A protein surface that mixes acidic, basic and nonpolar side chains poses a problem of matching: a binder has to cover the nonpolar parts while making up for the water it strips from the charged ones. The site considered here, on the bacterial CRISPR-associated protein Cas2, was such a surface, largely helical with contributions from loops and a strand. The binder was a nanobody.

Target sequence: MANNLMISYDLNSPGQDYDAVISRIQSLGNWAKVHKSLWYVNSNYSAAQAADLVWGKMDRNDQLIVIDTTNNNANWYNLSDEVSGFIRQYWQR

Starting nanobody: EVQLLESGGGEVQPGGSLRLSCAASGFTFSSYHMSWYRQAPGKQREWVSVIFDSGVTDYAESVKGRFTISRDNAKNTLYLQMSSLRAEDTAVYYCVRIYRPLPPRKPYNADYWGQGTLVTVKP

The predicted pose of the binder on its target:
């Protein structure tokens, strides 16, 4: 039915509209704020879809990862090549 | 060579509808976020809408509820269905490919632009 999403970000741009990012995360479903920049969302979106929707409100120097624990996958934007490569290499299916 | 060829522009009465198309070639279309921008005379380029490679969409507030972006990955074609057109929608509309790692709302994050198609909404 719905997916358990964990959404984490770094917002690094001066003057960035943090409210737009937060509002988009909240619109994805039933949410809880876990930490300052970490959210749980019970959502009908996949990790890829949720990542795109949130990324659409962010700036190019921000970082984003969305982890779907229901379907065991993740989607991210603007992680380093080293970190991205490490996650891809070790992700268990 | 990346090519983006827009079509479907023209003159229309207020309240009318148009469907814009953008034929894409020279890249794996399904792997890219695609966007429409527009530029009214004397104005800066303005983001209109995006469709992500995941299929989700987003819209500028000024067009939300009136425009629908879509894509056909089998035909390498991006579309913009415009309805309830207003005089302020008069502009050259551009098909745009977004540089994959970057967010879609800034024109400097686009890496390829089409030539544009003119939409004129008569007063």
């Amino acid at each position: 039915m719905a997916n358990n999403l964990m959404i984490s970000y770094d917002l690094n741009s001066p003057g960035q509209d943090y409210d737009a990012v937060i509002s988009r995360i909240q619109s994805l479903g039933n949410w809880a704020k876990v930490h300052k920049s970490l959210w749980y969302v019970n959502s009908n979106y996949s990790a890829a879809q949720a990542a795109d929707l949130v990324w659409g409100k962010m700036d190019r120097n921000d970082q984003l990862i969305v982890i779907d624990t229901t379907n065991n996958n993740a989607n991210w934007y603007n992680l380093s090549d080293e970190v991205s490569g490490f996650i891809r290499q070790y992700w268990q299916r | 060579e990346v090519q983006l060829l827009e079509s479907g522009g023209g003159e229309v009465q207020p309240g009318g509808s148009l469907r814009l198309s953008c034929a894409a070639s020279g890249f794996t279309f399904s792997s890219y976020h695609m966007s429409w921008y527009r530029q009214a005379p004397g104005k800066q380029r303005e983001w209109v809408s995006v469709i992500f490679d995941s299929g989700v969409t987003d819209y500028a507030e000024s067009v939300k509820g009136r425009f629908t972006i879509s894509r056909d990955n089998a035909k390498n074609t991006l579309y913009l269905q415009m309805s309830s057109l207003r005089a302020e929608d008069t502009a050259v509309y551009y098909c745009v490919r977004i540089y994959r790692p970057l967010p879609p709302r800034k024109p400097y994050n686009a890496d390829y632009w089409g030539q544009g198609t003119l939409v004129t909404v008569k007063p």

Every structure and outcome described here was computed, and none came from a measurement. Residues are numbered sequentially along each chain, without an antibody numbering scheme. Each candidate carried an edit to the template, meaning the best design up to that point, and was compared with it.

In the starting model, binder H33 in CDR1 hydrogen-bonded to target Y77. In CDR2, binder F52, S54 and V56 lay against a patch formed by target Y45, A48, Q49, D52 and L53, while binder D58 paired with target R24 and K57. CDR3 met the target stretch from W55 to R60.

The first candidate carried R105G in CDR3. The arginine had hydrogen-bonded to the backbone of target G56 and rested against target K57, with its positive charge near those of target R24 and K57. Predicted affinity decreased, and the starting design remained the template. The variant could not be placed on the target reliably. Losing the side chain's contacts, or loosening the loop, may have cost more than any relief from repulsion was worth.

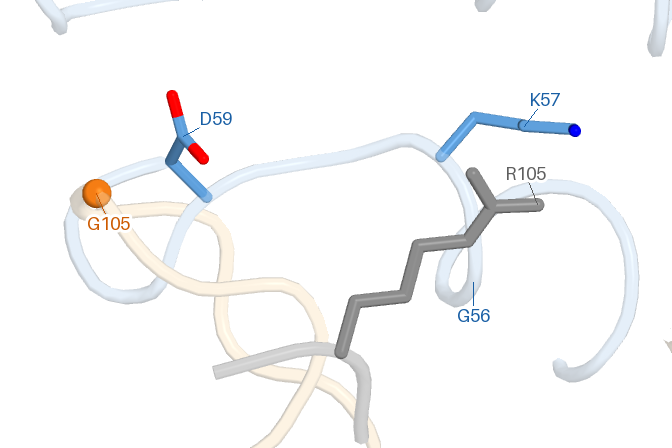
Close-up of R105G overlaid on the template's pose near target G56, K57 and D59, with the old side chain in gray, the new residue in orange and target residues in blue. The close-ups each come from a single predicted structure, whose polar contacts are dashed; the discussion ignores those that don't recur across predictions.

In CDR2, D53T replaced an aspartate that sat close to another negative charge, target D52. Predicted affinity increased, and this candidate became the template. The threonine only grazed target D52, but the backbone of neighboring binder S54 gained a hydrogen bond to that residue, while binder R105 ceased to rest on target K57. The likely benefit was the removal of repulsion between carboxylates, which would let the loop settle against the helix.

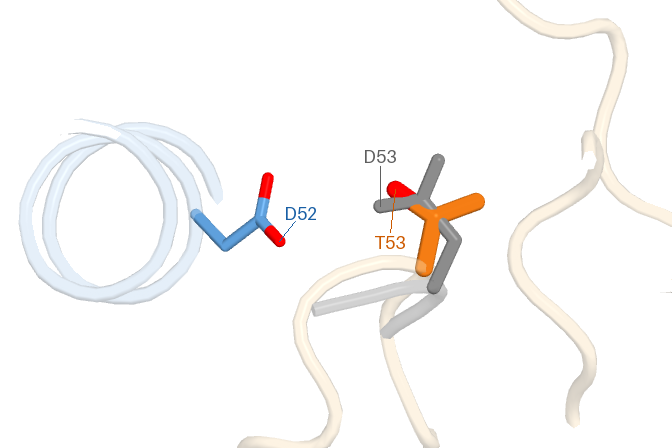
The D53T edit beside target D52.

The edit D58S removed a different CDR2 aspartate, the one that formed salt bridges with target R24 and K57. The result was a decrease in predicted affinity, and the aspartate was retained. No dependable model of the complex emerged. Serine is short and neutral, so it presumably could not replace a carboxylate held between basic side chains.

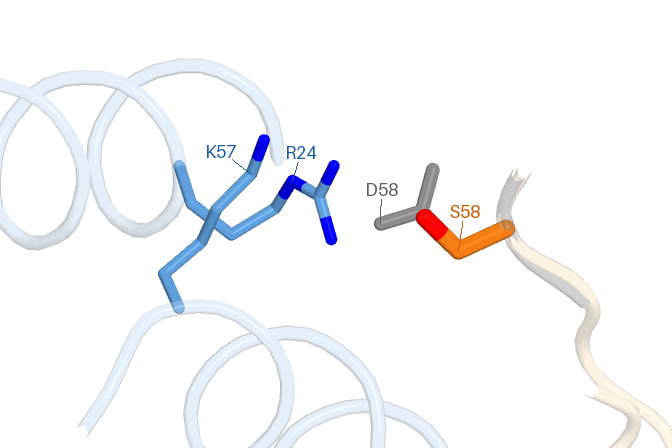
The D58S edit with target R24 and K57.

In CDR1, H33L exchanged the histidine that hydrogen-bonded to target Y77 for leucine. Predicted affinity fell, so the template kept its histidine. The variant's position on the target was uncertain, but leucine has no side-chain donor or acceptor, and loss of the bond to the tyrosine was a plausible cause.

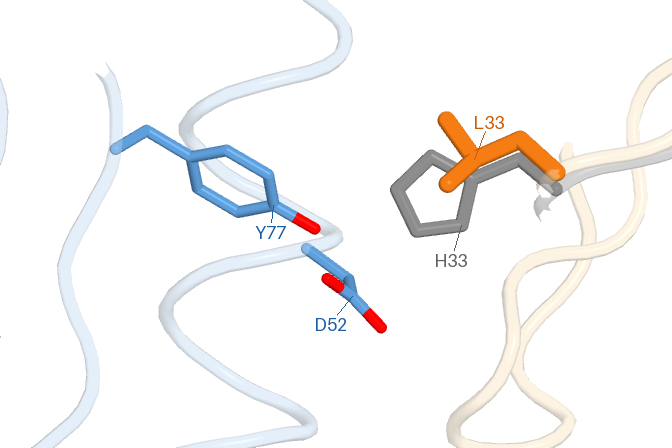
The H33L edit with target D52 and Y77.

The next candidate, P101G, altered a CDR3 proline that made only glancing contact with target W55 and Y77. Predicted affinity increased greatly, and the template now carried D53T/P101G. The backbone of the glycine formed a hydrogen bond to target W55. Proline lacks an amide hydrogen and restricts the backbone, whereas glycine permits conformations that other residues disfavor, and this freedom probably let the main chain reach its partner.

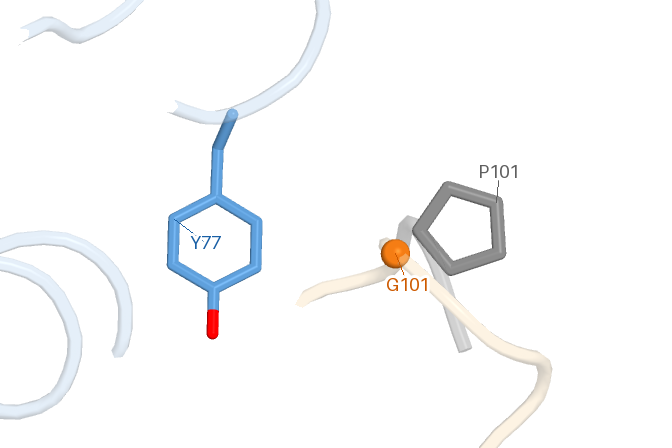
The P101G edit near target Y77.

With F52R, an arginine took the place of the CDR2 phenylalanine that lay against target D52 and G56. A large decrease in predicted affinity followed, and the edit was dropped. Although arginine might have been expected to pair with target D52, the variant had no well-defined binding geometry. This suggested that packing by the ring mattered more here than the offer of an opposite charge.

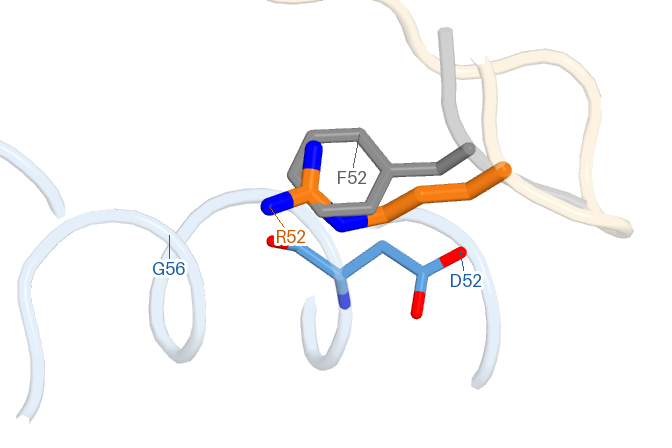
The F52R edit with target D52 and G56.

Binder position 101 was varied again in G101I, which replaced the glycine whose backbone bonded to target W55. Predicted affinity dropped sharply, and glycine stayed. The isoleucine lacked the hydrogen bond and merely brushed target W55 and Y77, much as proline had. Both residues constrain the main chain, which supported the inference that this position depended on backbone freedom.

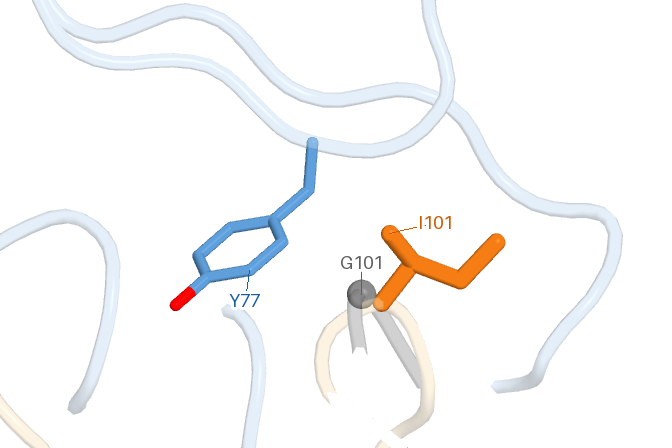
The G101I edit near target Y77.

Farther along CDR3, Y108E changed a tyrosine that was in marginal contact with target R60. This raised predicted affinity, making D53T/P101G/Y108E the template. The glutamate's contact with target R60 was also marginal, with no salt bridge, so direct contacts did not explain the gain. Longer-range attraction to the arginine was one possibility.

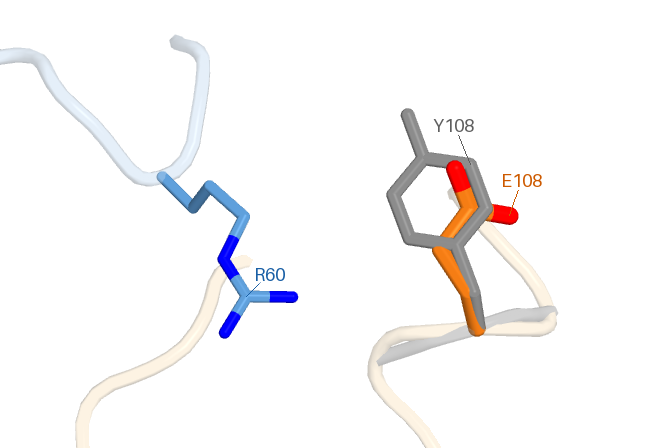
The Y108E edit beside target R60.

The candidate L102V shortened a CDR3 leucine that leaned on target R60. Predicted affinity decreased, and the template was left as it was. Valine still lay against target R60, but the backbone bond from binder G101 to target W55 disappeared, as did the contact of binder P104 with target G56. Valine branches right beside the backbone and may have distorted the loop on either side.

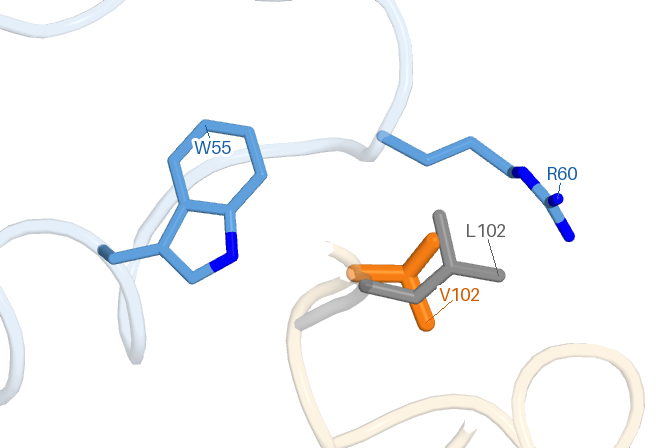
The L102V edit with target W55 and R60.

In R105Y, tyrosine replaced the CDR3 arginine, whose only notable interaction in the current template was its proximity to the like charge of target K57. The decrease in predicted affinity was large, and arginine was kept. The tyrosine settled against target G56. Trading an apparent repulsion for a packing contact would ordinarily look favorable, so the contacts left this result unexplained.

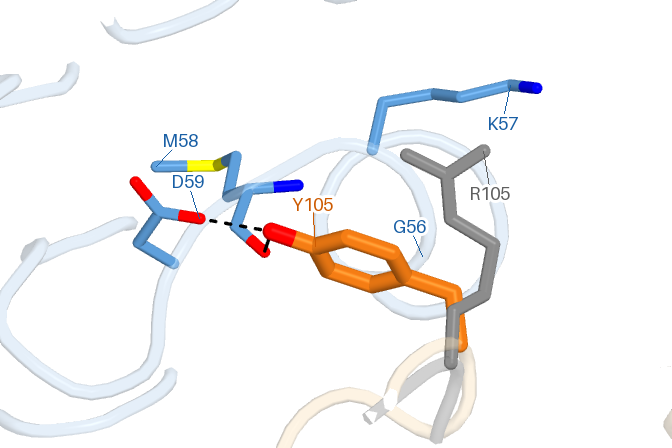
The R105Y edit with target G56, K57, M58 and D59.

The edit N109D put a negative charge on a CDR3 residue that hydrogen-bonded to target R60. Predicted affinity was essentially unchanged, and the edit was not carried forward. The aspartate formed a salt bridge with target R60. A charged group costs more to remove from water than an amide, which may have cancelled the added attraction.

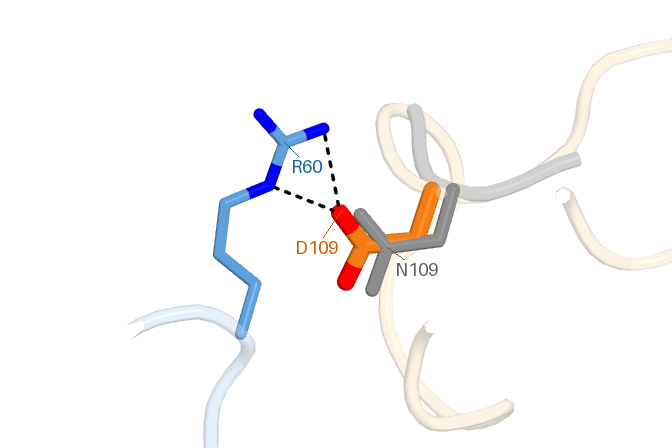
The N109D edit beside target R60.

Another candidate, L102Y, substituted an aromatic ring for the leucine resting on target R60. Predicted affinity held about level, and leucine remained in the template. The tyrosine also lay against target R60, although binder N109 lost its hydrogen bond to that arginine. Taken with L102V, this suggested that the position tolerated extra bulk better than a short side chain branched near the backbone.

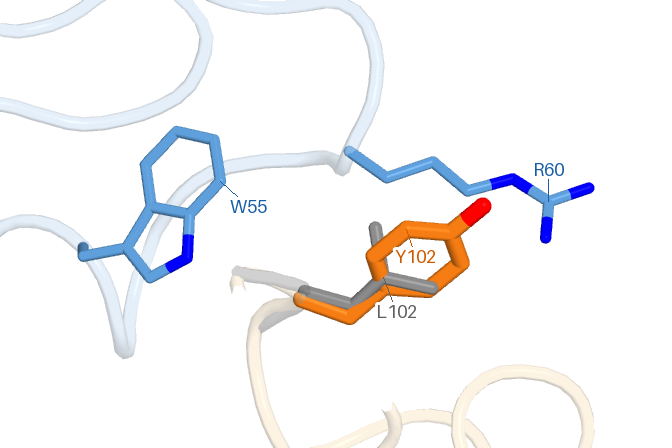
The L102Y edit with target W55 and R60.

Back in CDR2, F52V put a small aliphatic residue in place of the ring that covered target D52 and G56. Predicted affinity decreased steeply, and the candidate was set aside. Its placement on the target was too uncertain to interpret. Nonpolar character alone was apparently insufficient, perhaps because valine could not span the surface that phenylalanine had covered.

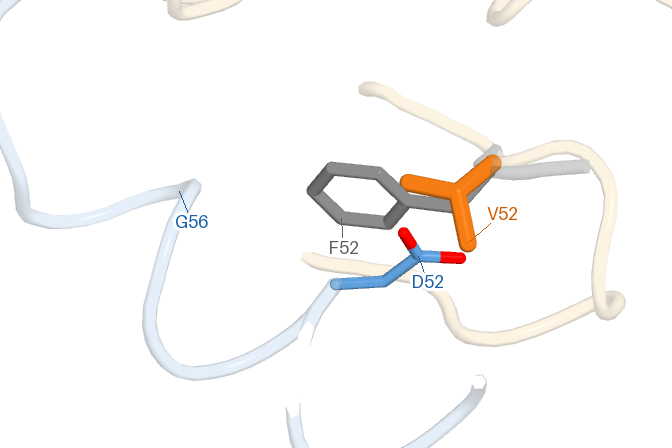
The F52V edit overlaid on the template's pose, with target D52 and G56.

The candidate D58Q presented a neutral amide where the aspartate had paired with target R24 and K57. It showed a large loss of predicted affinity and was not adopted. Glutamine hydrogen-bonded to the backbone of target L53, but the salt bridges were gone, and binder F52 lost contact with target G56. Since serine had also lowered predicted affinity, the negative charge was probably the important property.

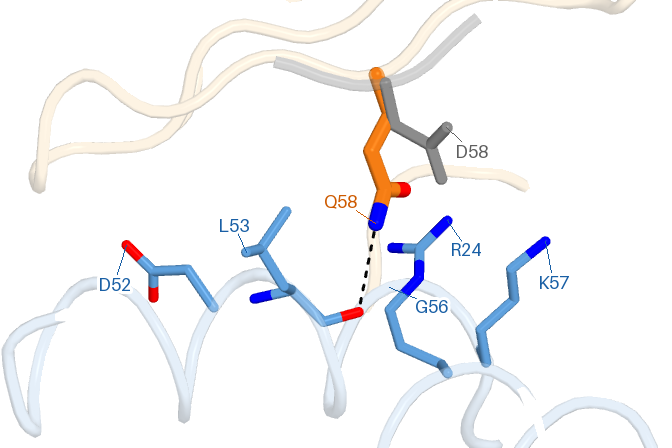
The D58Q edit with target R24, D52, L53, G56 and K57.

At the adjacent CDR2 position, T57I changed a threonine that scarcely reached target L53. There was no appreciable change in predicted affinity, and threonine stayed. Isoleucine made similarly faint contact with that leucine, so its additional nonpolar surface probably went unburied.

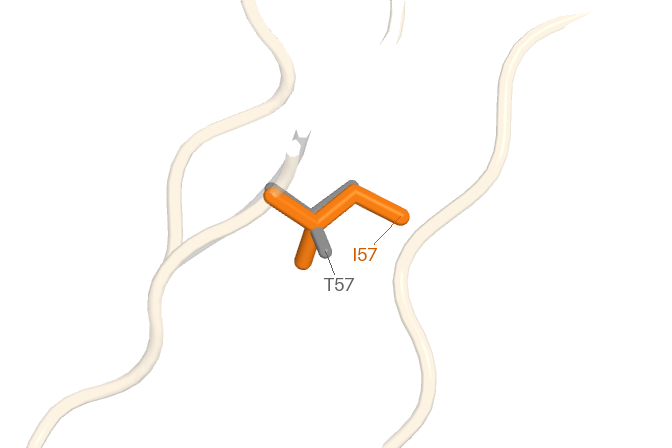
The T57I edit, with no target residue close enough to be drawn.

The edit F52M offered a long, flexible side chain in place of the phenylalanine lying on target D52 and G56. Predicted affinity declined, though less than with arginine or valine, and phenylalanine was retained. Methionine kept the contact with target D52 but not with G56, while binder V56 gained contact with target D52 and lost it with target Y45. Methionine seemed to reproduce only part of the packing supplied by a broad, flat ring.

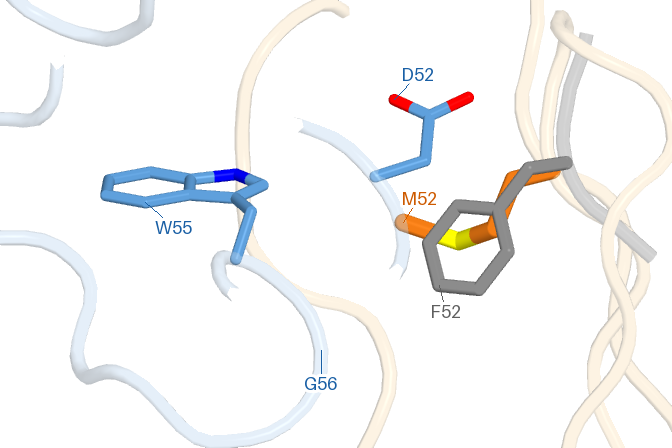
The F52M edit with target D52, W55 and G56.

In CDR3, R105I exchanged the arginine near the positive charge of target K57 for a branched nonpolar residue. Predicted affinity went down, leaving the template unaltered. The isoleucine only skimmed target G56. Glycine, tyrosine and isoleucine had thus all ranked below arginine, which may have contributed through loop shape or wider electrostatics in ways that the contacts did not reveal.

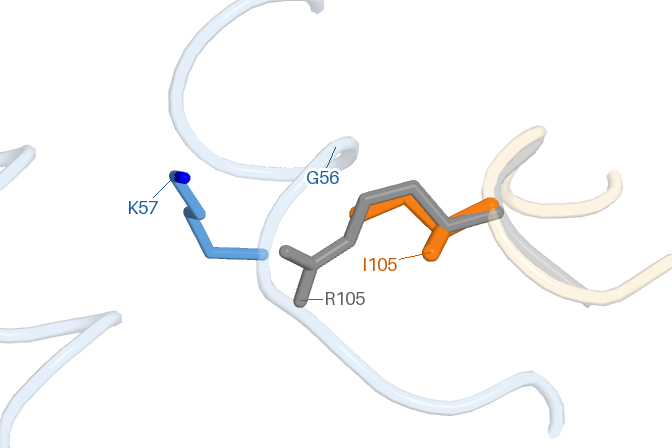
The R105I edit with target G56 and K57.

The candidate P103I altered the CDR3 proline that nestled against target W55, M58, D59 and R60. Predicted affinity decreased greatly, and proline was kept. Isoleucine still touched target W55, M58 and D59 but no longer R60, and binder P104 lost its contact with target G56. Binder R105 gained a hydrogen bond to the backbone of target M58 and moved clear of target K57. These shifts suggested that the proline both fitted the surface and held the loop in shape.

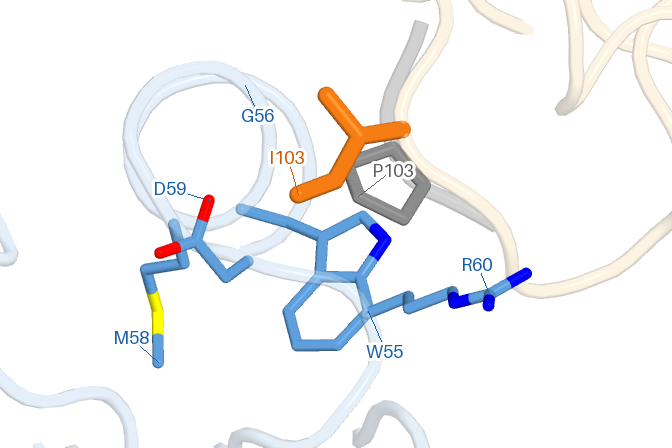
The P103I edit with target W55, G56, M58, D59 and R60.

The highest-ranked design of the series was D53T/P101G/Y108E. Its predicted affinity was far greater than that of the starting nanobody, and its interface was modelled with confidence.

Final nanobody: EVQLLESGGGEVQPGGSLRLSCAASGFTFSSYHMSWYRQAPGKQREWVSVIFTSGVTDYAESVKGRFTISRDNAKNTLYLQMSSLRAEDTAVYYCVRIYRGLPPRKPENADYWGQGTLVTVKP

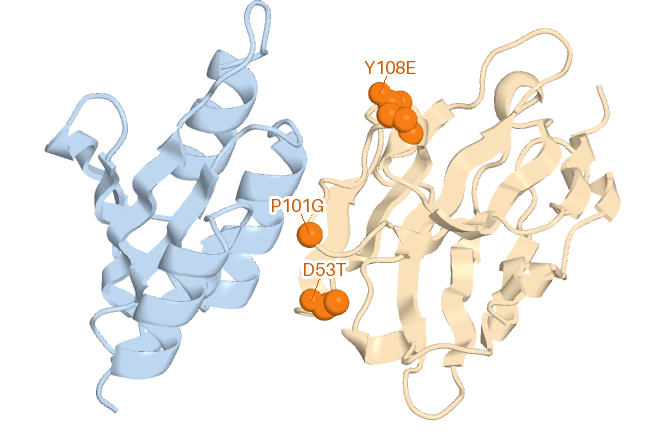
The whole final complex, with the target in pale blue, the binder in pale orange and the edited residues of D53T/P101G/Y108E as orange spheres.

Along the target helix, the predictions favored a CDR2 with a broad aromatic ring at binder position 52 and a carboxylate at 58 to meet target R24 and K57. At binder position 53, beside target D52, neutral threonine was preferred to aspartate. Binder S54 and V56 supplied further hydrogen bonding and packing, although neither was varied. In CDR1, a histidine at 33 that could bond to target Y77 was preferred to leucine.

In CDR3, the predictions favored glycine at 101, with its backbone bonded to target W55, then leucine or tyrosine at 102 against target R60, and proline at 103. Arginine was the best residue tried at binder position 105, and glutamate ranked above tyrosine at 108, both for uncertain reasons. Binder K106, also never varied, formed a salt bridge with target D59 in the final model, while binder positions 57 and 109 each tolerated the alternative tried.

The changes to avoid, by the same predictions, were neutralizing binder D58, giving up the ring of F52 or the polar side chain of H33, constraining position 101, placing valine at 102, and replacing P103 or R105. Overall, the models favored a binder that met the target's basic pair with an acid, kept negative charge away from target D52, and combined a flexible glycine with a rigid proline to follow the target surface from W55 to R60.